Scientist: The target is a Fis family transcriptional regulator from Paraburkholderia, possibly just one domain of it. Its sequence is: MAQMKQRRLSREMLLPLPVQKARALSLEYHLSLSVLAAGDGSFDQAATLLQAIWHARFLAGREDVNAEHLAAAESALDAITSRVDAGEAWTVTGAERTAIAGGLSIHDQLTAREPYHRFVAAWAQIQHLARESQETST

The starting binder is a nanobody, numbered sequentially like the target rather than by an antibody scheme: QVQLQESGGGLVEAGGSLRLSCLGSGLTSSLYKMGWFRQAPGKEREFVASINLSTGSTNYADSVKGRFTISRDNAKNTVYLQMSSLKPEDTAVYYCAGAPMLRWSVWGQGTQVTVSS

Co-folded model of the target and the binder:
Amino acid sequence: MAQMKQRRLSREMLLPLPVQKARALSLEYHLSLSVLAAGDGSFDQAATLLQAIWHARFLAGREDVNAEHLAAAESALDAITSRVDAGEAWTVTGAERTAIAGGLSIHDQLTAREPYHRFVAAWAQIQHLARESQETST
Amino acid sequence: QVQLQESGGGLVEAGGSLRLSCLGSGLTSSLYKMGWFRQAPGKEREFVASINLSTGSTNYADSVKGRFTISRDNAKNTVYLQMSSLKPEDTAVYYCAGAPMLRWSVWGQGTQVTVSS
């Protein structure tokens, strides 16, 4: 066999995120939703949830049965933050909470199933987009 | 860098209509959403409308629902605000804004809209 040109993926990179880390991440996101729904939200918490939804979308790939549910979660976050932009309190309707929780559940399923190298690659895509947008004034 | 430029402001009679345009240039692909804010003299800037640039989903302040429509033309990198049934309280400088995520961080120079009674 010819000399391999690409570095080998480690055993850890071929397996999903360890269960303990996956549970901690899931808890962080679901707690963030609970805080938002309690009216104690912030744009940082909403952005954290949005990034989780984007991460699920990139991790799921192009042809995904989850796309409609992930879009609904995104729309719910847009509606919540738009009301705050308009001077209203941090409120979350029952339908909005359900949509976001559904998106987080999809993220939970994907992180438990997908290899870590895909988890990292999908996250790198989000960080690249966030870096480009954070190069605005200040 | 993203730059936003508004146009279409002016003087209009109460009950009239006006269409504002916001032309984006530069790294507009870095924006998650665009929107409109307005500021009347002596008042704080207030949200008017927003549009998610990927999904097309829109949101409106209660004070303008049913009267204003935000839309986009991705081929022209332009976002519009169609204003109808204008009232004197709509008088303000209207700002186009862009948000890379949920915080609004890119702003145009503003265009004056004056609604006479």

Where does it sit?

Colleague: On a mostly helical site. The structures and binding changes here all come from computation, not measurement. The target offers a hydrophobic patch around Phe43, Leu50 and Trp54, a polar stretch carrying Glu74, Asp78, Ser82 and Asp85, and its C-terminal end around Ser133. The binder's CDR3 covers much of the patch, CDR2 meets the polar stretch, and CDR1 reaches both. Each variant is compared with the working design, the best so far.

Scientist: What do the binder substitutions Asn59→Leu and Met101→Asn do?

Colleague: The predicted effect is strongly negative. Asn59 in CDR2 rests against the target's Ser82, and Met101 in CDR3 against Ala47, Gln51 and Trp54. The variant has no reliable pose, so its contacts are unknown, and either substitution could be responsible.

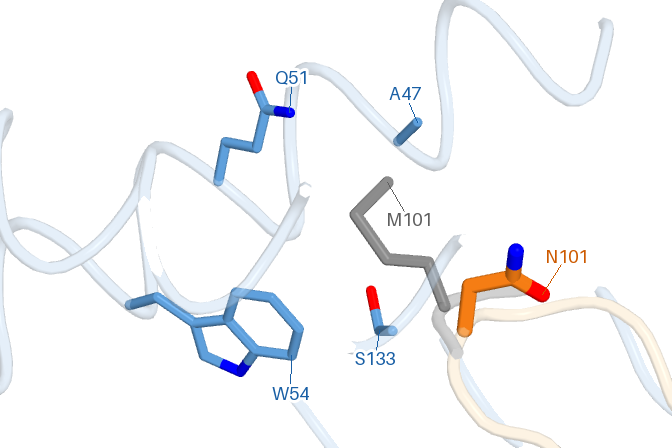
Met101→Asn near the target's Ala47, Gln51 and Trp54, with the old side chain gray, the new one orange and target residues blue. Throughout, dashed lines are the polar contacts of just the one model drawn; the text goes by what most predictions agree on, which may be fewer bonds.

Scientist: How about Trp104→Tyr with Ser105→Leu, in CDR3?

Colleague: That variant is predicted to bind more weakly. Tyrosine still touches the target's Asp85 but loses tryptophan's hydrogen bond to it. Leu105 settles against Ser137, which serine only grazed. The missing bond is a plausible cause, though not an isolated one.

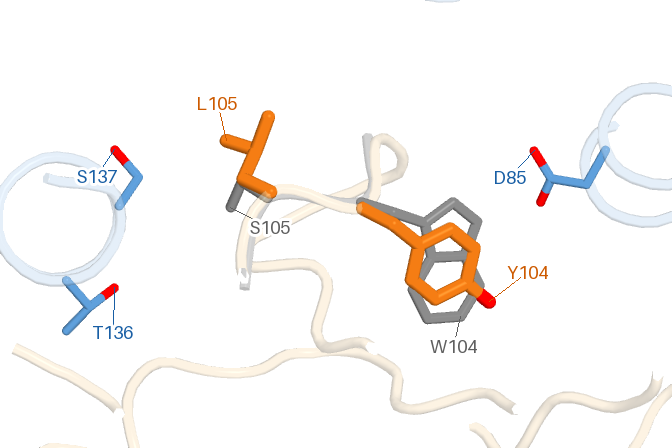
Trp104→Tyr and Ser105→Leu with the target's Asp85, Thr136 and Ser137.

Scientist: And Met101→Gly by itself?

Colleague: The predicted effect is positive, and it joins the working design. Glycine gives up methionine's contacts with the target's Ala47, Gln51 and Trp54. The binder's Leu102 also leaves Ala47, and its Arg103 loses a salt bridge to Asp44. Those losses don't explain a gain; perhaps glycine lets CDR3 bend more comfortably.

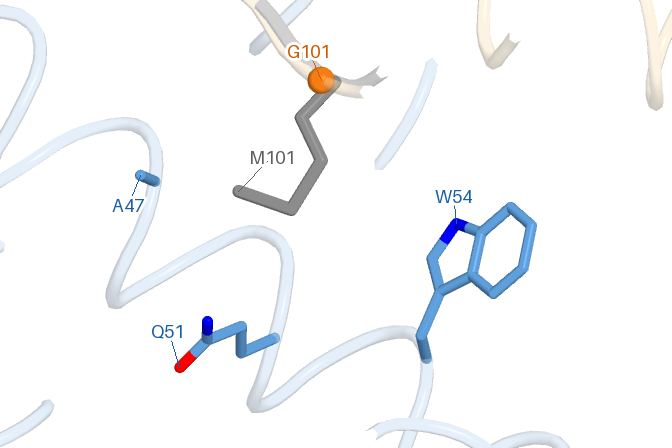
Met101→Gly beside the target's Ala47, Gln51 and Trp54.

Scientist: What about Ser29→Gly with Leu102→Asp?

Colleague: Binding is predicted to be much weaker, with no dependable pose. Ser29 in CDR1 has no lasting contact, whereas Leu102 in CDR3 nestles among the target's Phe43, Ala46, Leu50 and Thr81. Burying a charge in such nonpolar surroundings is costly, making aspartate the likelier culprit.

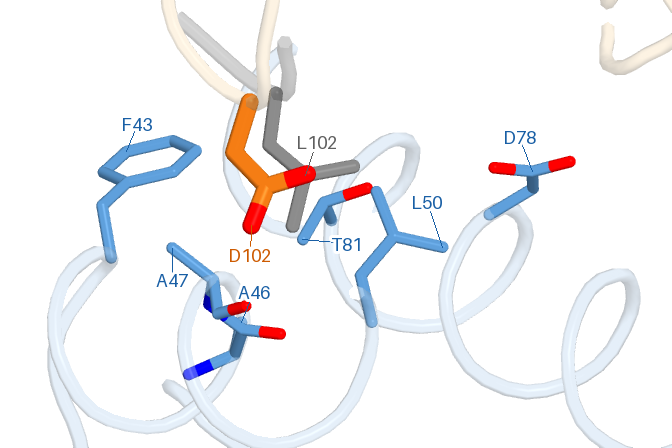
Leu102→Asp, overlaid on the earlier pose, among the target's Phe43, Ala46, Leu50 and Thr81.

Scientist: What happens with Tyr32→Asn and Pro100→Phe?

Colleague: This variant is predicted to bind more tightly, so both substitutions are kept. Tyr32 in CDR1 touched the target's Leu50 and Trp54 and hydrogen-bonded to Glu74 and Asp78; asparagine retains only Trp54. Phe100 in CDR3 meets Ser133, as proline did. The pose shifts: the binder's Lys33 gains a salt bridge to Asp78, Thr55 reaches Ala71 and Leu102 regains Ala47, while Arg103 leaves Phe43. The gain may come from this reseating, and neither substitution can take sole credit.

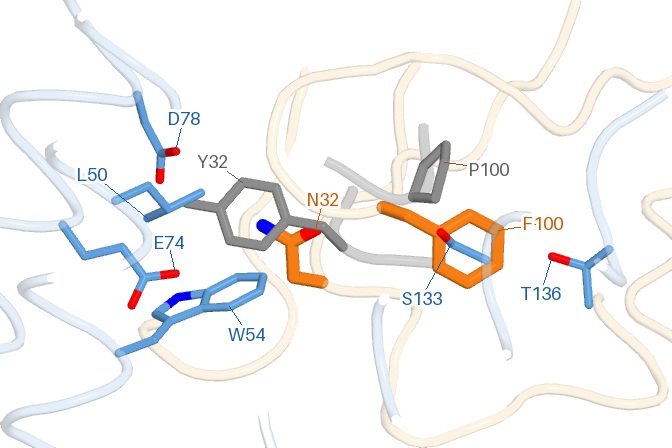
Tyr32→Asn and Pro100→Phe with the target's Leu50, Trp54, Glu74, Asp78 and Ser133.

Scientist: Does Arg103→Leu in CDR3 change anything?

Colleague: The predicted effect is neutral, so arginine stays. It has no persistent target contact at this stage. Leucine reaches the target's Phe43, a reasonable hydrophobic partner, but that apparently adds little.

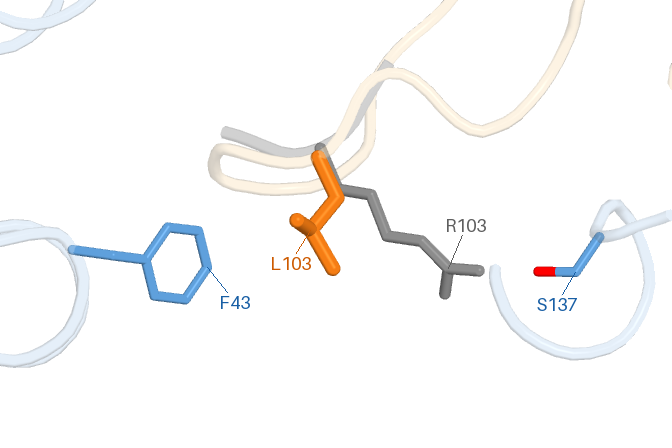
Arg103→Leu near the target's Phe43 and Ser137.

Scientist: And Ser50→Arg with Asn59→Asp, in CDR2?

Colleague: Their predicted effect is negative. Ser50 only brushed the target's Ser82; arginine hydrogen-bonds to it and forms a salt bridge with Asp78. Asp59 keeps the Ser82 contact, adds a hydrogen bond there and touches Ala79. However, the binder's Lys33 loses its bridge to Asp78, so arginine may merely displace an existing partner. Asp59 also brings negative charge to an acidic surface.

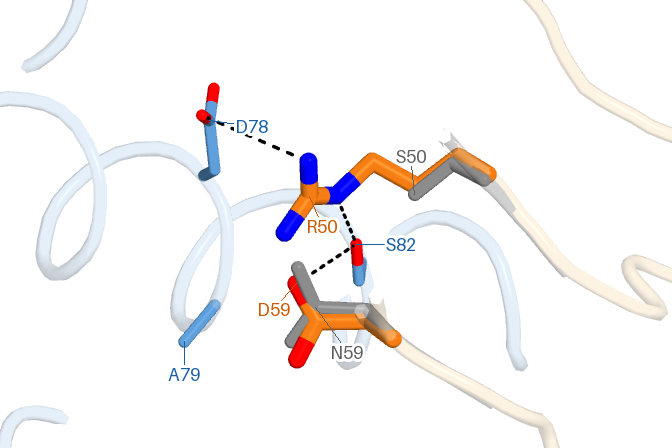
Ser50→Arg and Asn59→Asp facing the target's Asp78, Ala79 and Ser82.

Scientist: What does Asn59→Ser do alone?

Colleague: It is predicted to bind far more weakly. Serine trades asparagine's packing against the target's Ser82 for a hydrogen bond to it. Asparagine's particular fit may matter, but that small exchange doesn't explain so large a drop.

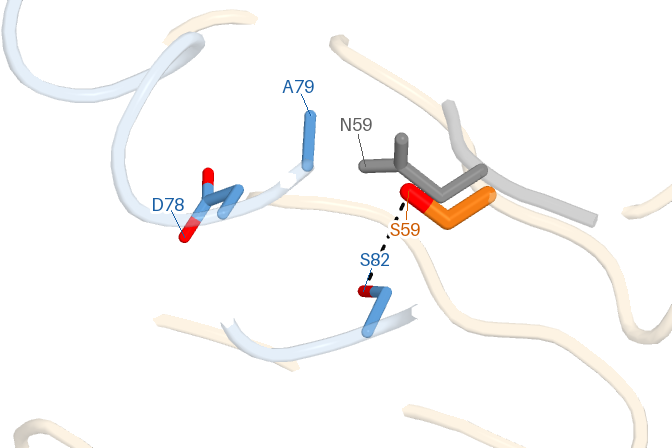
Asn59→Ser beside the target's Asp78, Ala79 and Ser82.

Scientist: How does Asn32→Met with Phe100→Gln fare?

Colleague: The predicted effect is large and negative. Asn32 lies against the target's Trp54 and Phe100 against Ser133, but the variant cannot be placed with confidence. A longer side chain at 32 or the loss of the ring at 100 might undo the shifted fit.

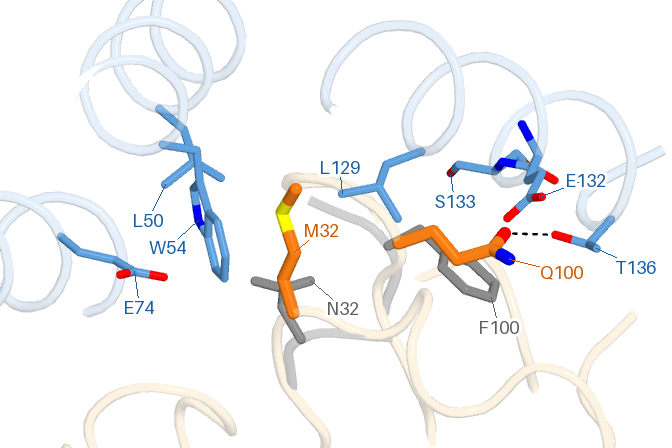
Asn32→Met and Phe100→Gln near the target's Trp54, Leu129 and Ser133.

Scientist: What about Thr55→Val with Ser105→Val?

Colleague: Tighter binding is predicted, and both enter the working design. Val55 in CDR2 keeps threonine's contacts with the target's Ala71 and Glu74, and a methyl in place of a hydroxyl may suit alanine better. Val105, like serine, only skims the target's tail. The binder's Ser57 gains a hydrogen bond to Asp78, and its Arg103 returns to Phe43. Which valine helps is unresolved.

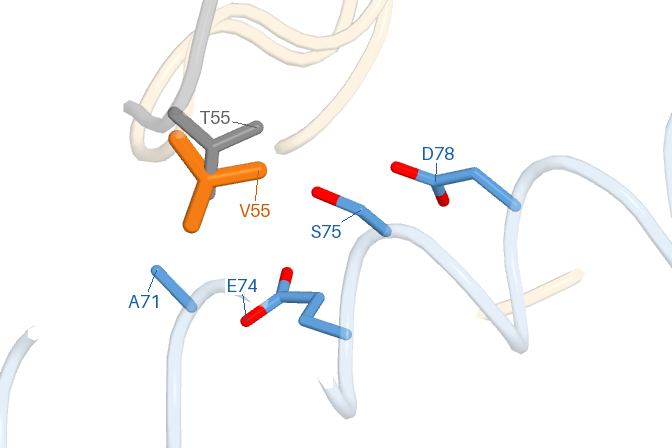
Thr55→Val with the target's Ala71, Glu74, Ser75 and Asp78.

Scientist: And Asn59→Lys with Trp104→Leu?

Colleague: That pair is predicted to bind much more weakly, and no convincing pose emerges. It replaces the asparagine lying against the target's Ser82 and the tryptophan bonded to Asp85, and leucine's side chain cannot donate a hydrogen bond. Either loss could matter.

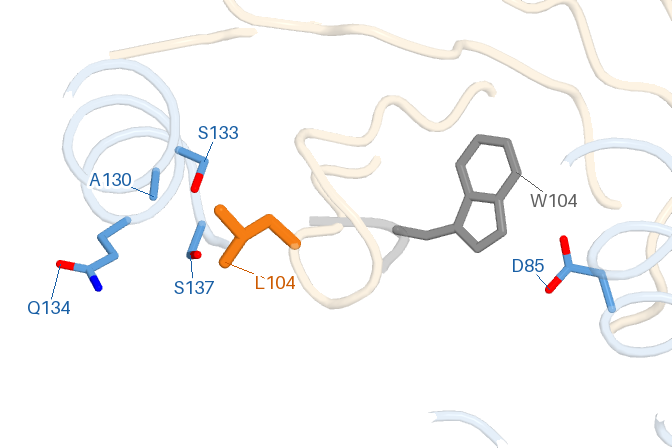
Trp104→Leu, overlaid on the earlier pose, near the target's Asp85, Ser133 and Ser137.

Scientist: What comes of Leu31→Lys with Asn52→Gln?

Colleague: A sharply negative predicted effect. Lys31 in CDR1 hydrogen-bonds to the target's Thr136, where leucine had no regular partner. In CDR2, Asn52 bonded to both Glu74 and Asp78, but the longer glutamine holds only Glu74. The binder's Lys33 also loses its bond to Thr81, and Val55 leaves Glu74. New contacts with Ser75 and Ala79 apparently don't make up for the disturbed network.

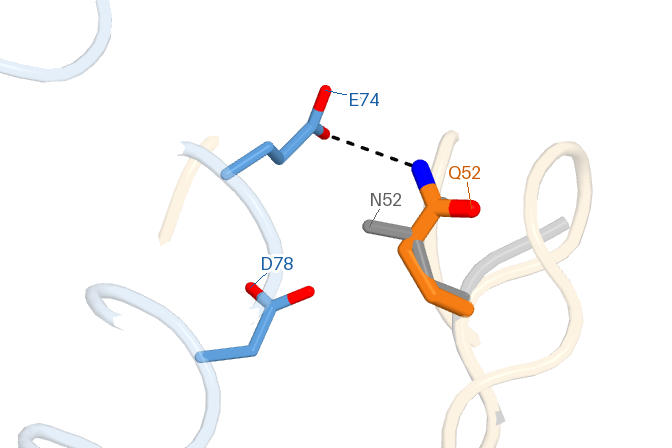
Asn52→Gln beside the target's Glu74 and Asp78.

Scientist: How about Ser54→Arg with Val106→Ile?

Colleague: Predicted binding is essentially unchanged, and neither is kept. Ser54 in CDR2 grazes the target's Arg57 and Glu74. Arginine lies against Arg57, where like-charge repulsion may offset the added contact. Position 106 in CDR3 hardly reaches Thr136 with either side chain.

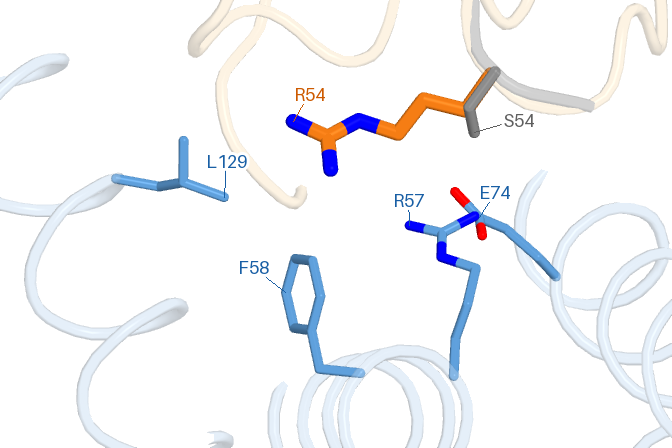
Ser54→Arg near the target's Arg57, Phe58 and Glu74.

Scientist: And Leu31→Ala with Lys33→Val, in CDR1?

Colleague: Far weaker binding is predicted, without a trustworthy pose. Leu31 has no stable target contact, but Lys33 forms a salt bridge with the target's Asp78 and a hydrogen bond with Thr81. Valine can make neither, so it is the stronger suspect.

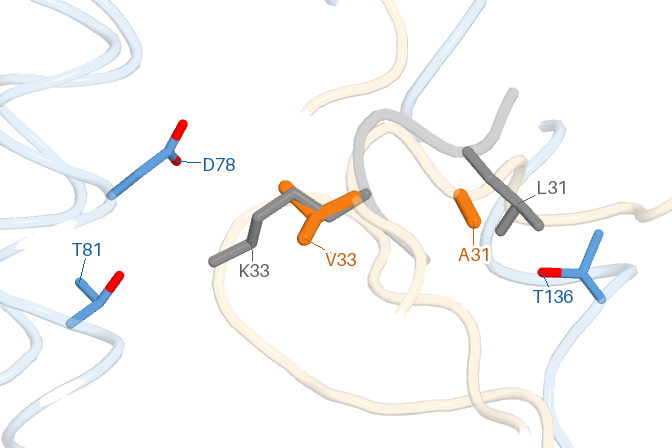
Leu31→Ala and Lys33→Val, overlaid on the earlier pose, with the target's Asp78, Thr81 and Thr136.

Scientist: What does Asn32→Ala do?

Colleague: Here the predicted effect is negative. Alanine still touches the target's Trp54, and the binder's Ser54 gains a hydrogen bond to Arg57. But its Lys33 loses the Asp78 bridge, Ser30 leaves Glu132 and Val2 leaves Thr136. Asparagine may therefore help position its neighbors.

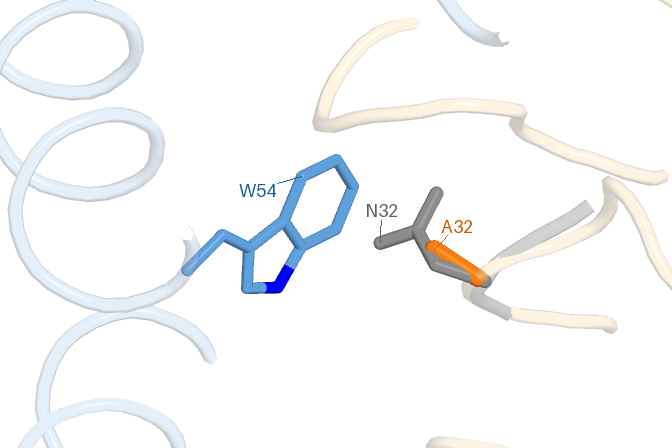
Asn32→Ala against the target's Trp54.

Scientist: What about Asn52→Ile with Val105→Gln?

Colleague: The variant is predicted to bind much more weakly. Isoleucine touches the target's Glu74 and Ser75 but cannot replace asparagine's hydrogen bonds to Glu74 and Asp78. Gln105 remains peripheral. The binder's Ser50 and Asn59 find new hydrogen bonds, while Lys33 loses Thr81 and framework Phe47 loses Asp85 and Ala86. As with glutamine at 52, the broken link to Asp78 is a plausible cause.

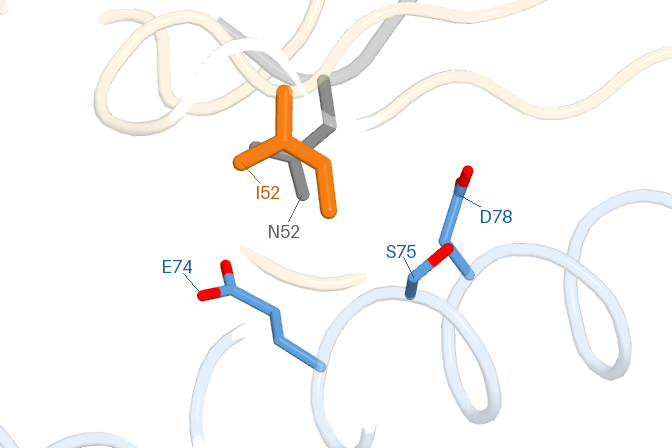
Asn52→Ile with the target's Glu74, Ser75 and Asp78.

Scientist: And Leu27→Tyr in CDR1?

Colleague: The predicted effect is negligible, so leucine remains. It skims the target's Glu135 and Thr136, and tyrosine skims only Thr136. A ring seems to find little to grip at this edge.

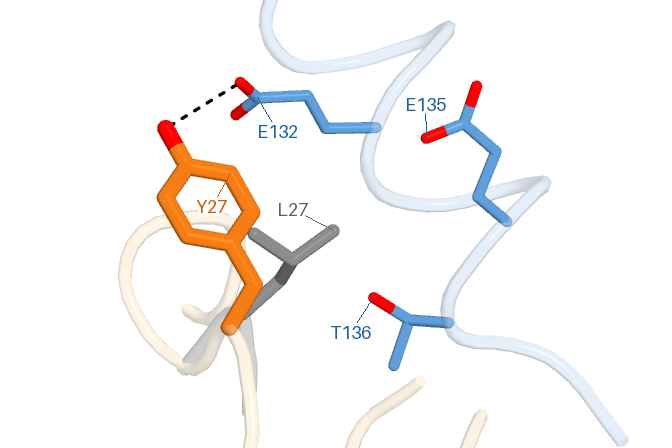
Leu27→Tyr near the target's Glu132, Glu135 and Thr136.

Scientist: What about Ser30→Lys, in the same loop?

Colleague: It is predicted to bind about as tightly, and serine stays. Both touch the target's Glu132, and lysine adds a hydrogen bond to its backbone. Such a bond at the rim may gain little over bonding to water.

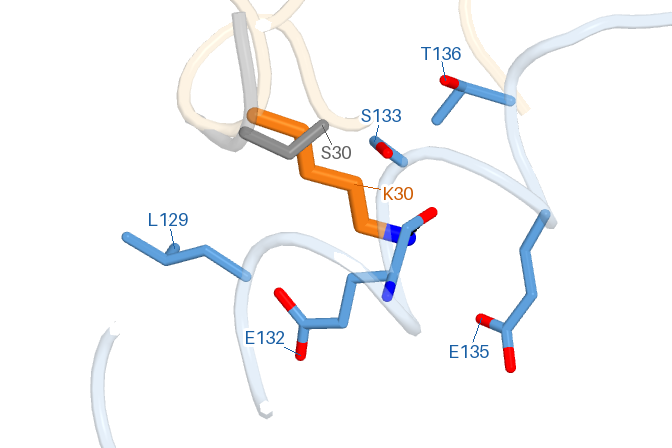
Ser30→Lys beside the target's Glu132, Ser133 and Thr136.

Scientist: Which design comes out best overall?

Colleague: The one carrying Tyr32→Asn, Thr55→Val, Pro100→Phe, Met101→Gly and Ser105→Val. It is predicted to bind far more tightly than the start, with a confidently modelled interface: QVQLQESGGGLVEAGGSLRLSCLGSGLTSSLNKMGWFRQAPGKEREFVASINLSVGSTNYADSVKGRFTISRDNAKNTVYLQMSSLKPEDTAVYYCAGAFGLRWVVWGQGTQVTVSS

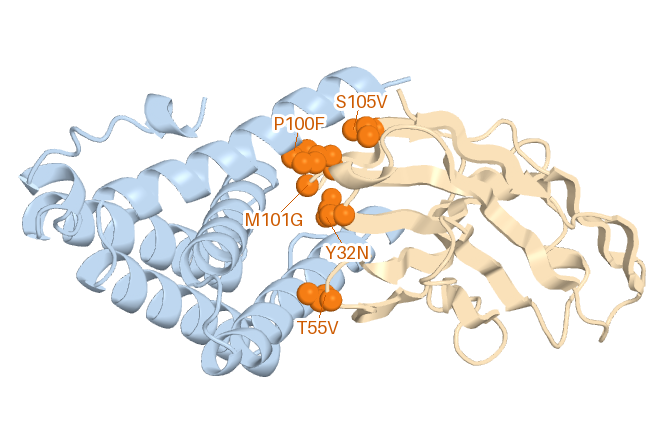
The whole final complex, with the target pale blue, the binder pale orange and side chains that differ from the start as orange spheres.

Scientist: So what does this target want from a binder?

Colleague: The predictions favor precisely placed hydrogen-bond donors along its acidic stretch. The binder's Lys33 pairs with Asp78, Asn52 spans Glu74 and Asp78, and Trp104 bonds to Asp85. Asn59 and Phe47 lie against Ser82, and Val55 supplies a small nonpolar group at Ala71.

For the hydrophobic surface, they favor Leu102 among the target's Phe43, Ala46, Ala47 and Leu50, and Phe100, which in the final model meets Trp54, Leu129, Ala130 and Ser133. Glycine is preferred to methionine at binder position 101, and asparagine to alanine at 32. Only the preferences at 32, 59 and 101 rest on single substitutions; the others are inferred from pairs and contacts.

The predictions argue against a charge at 102, shortening Asn59 to serine, removing the donors at 33, 52 or 104, and competing with Lys33 for Asp78. Extra contacts at binder positions 30, 54 and 103 bring no predicted gain, so preserving the central network looks more useful than adding to its edges.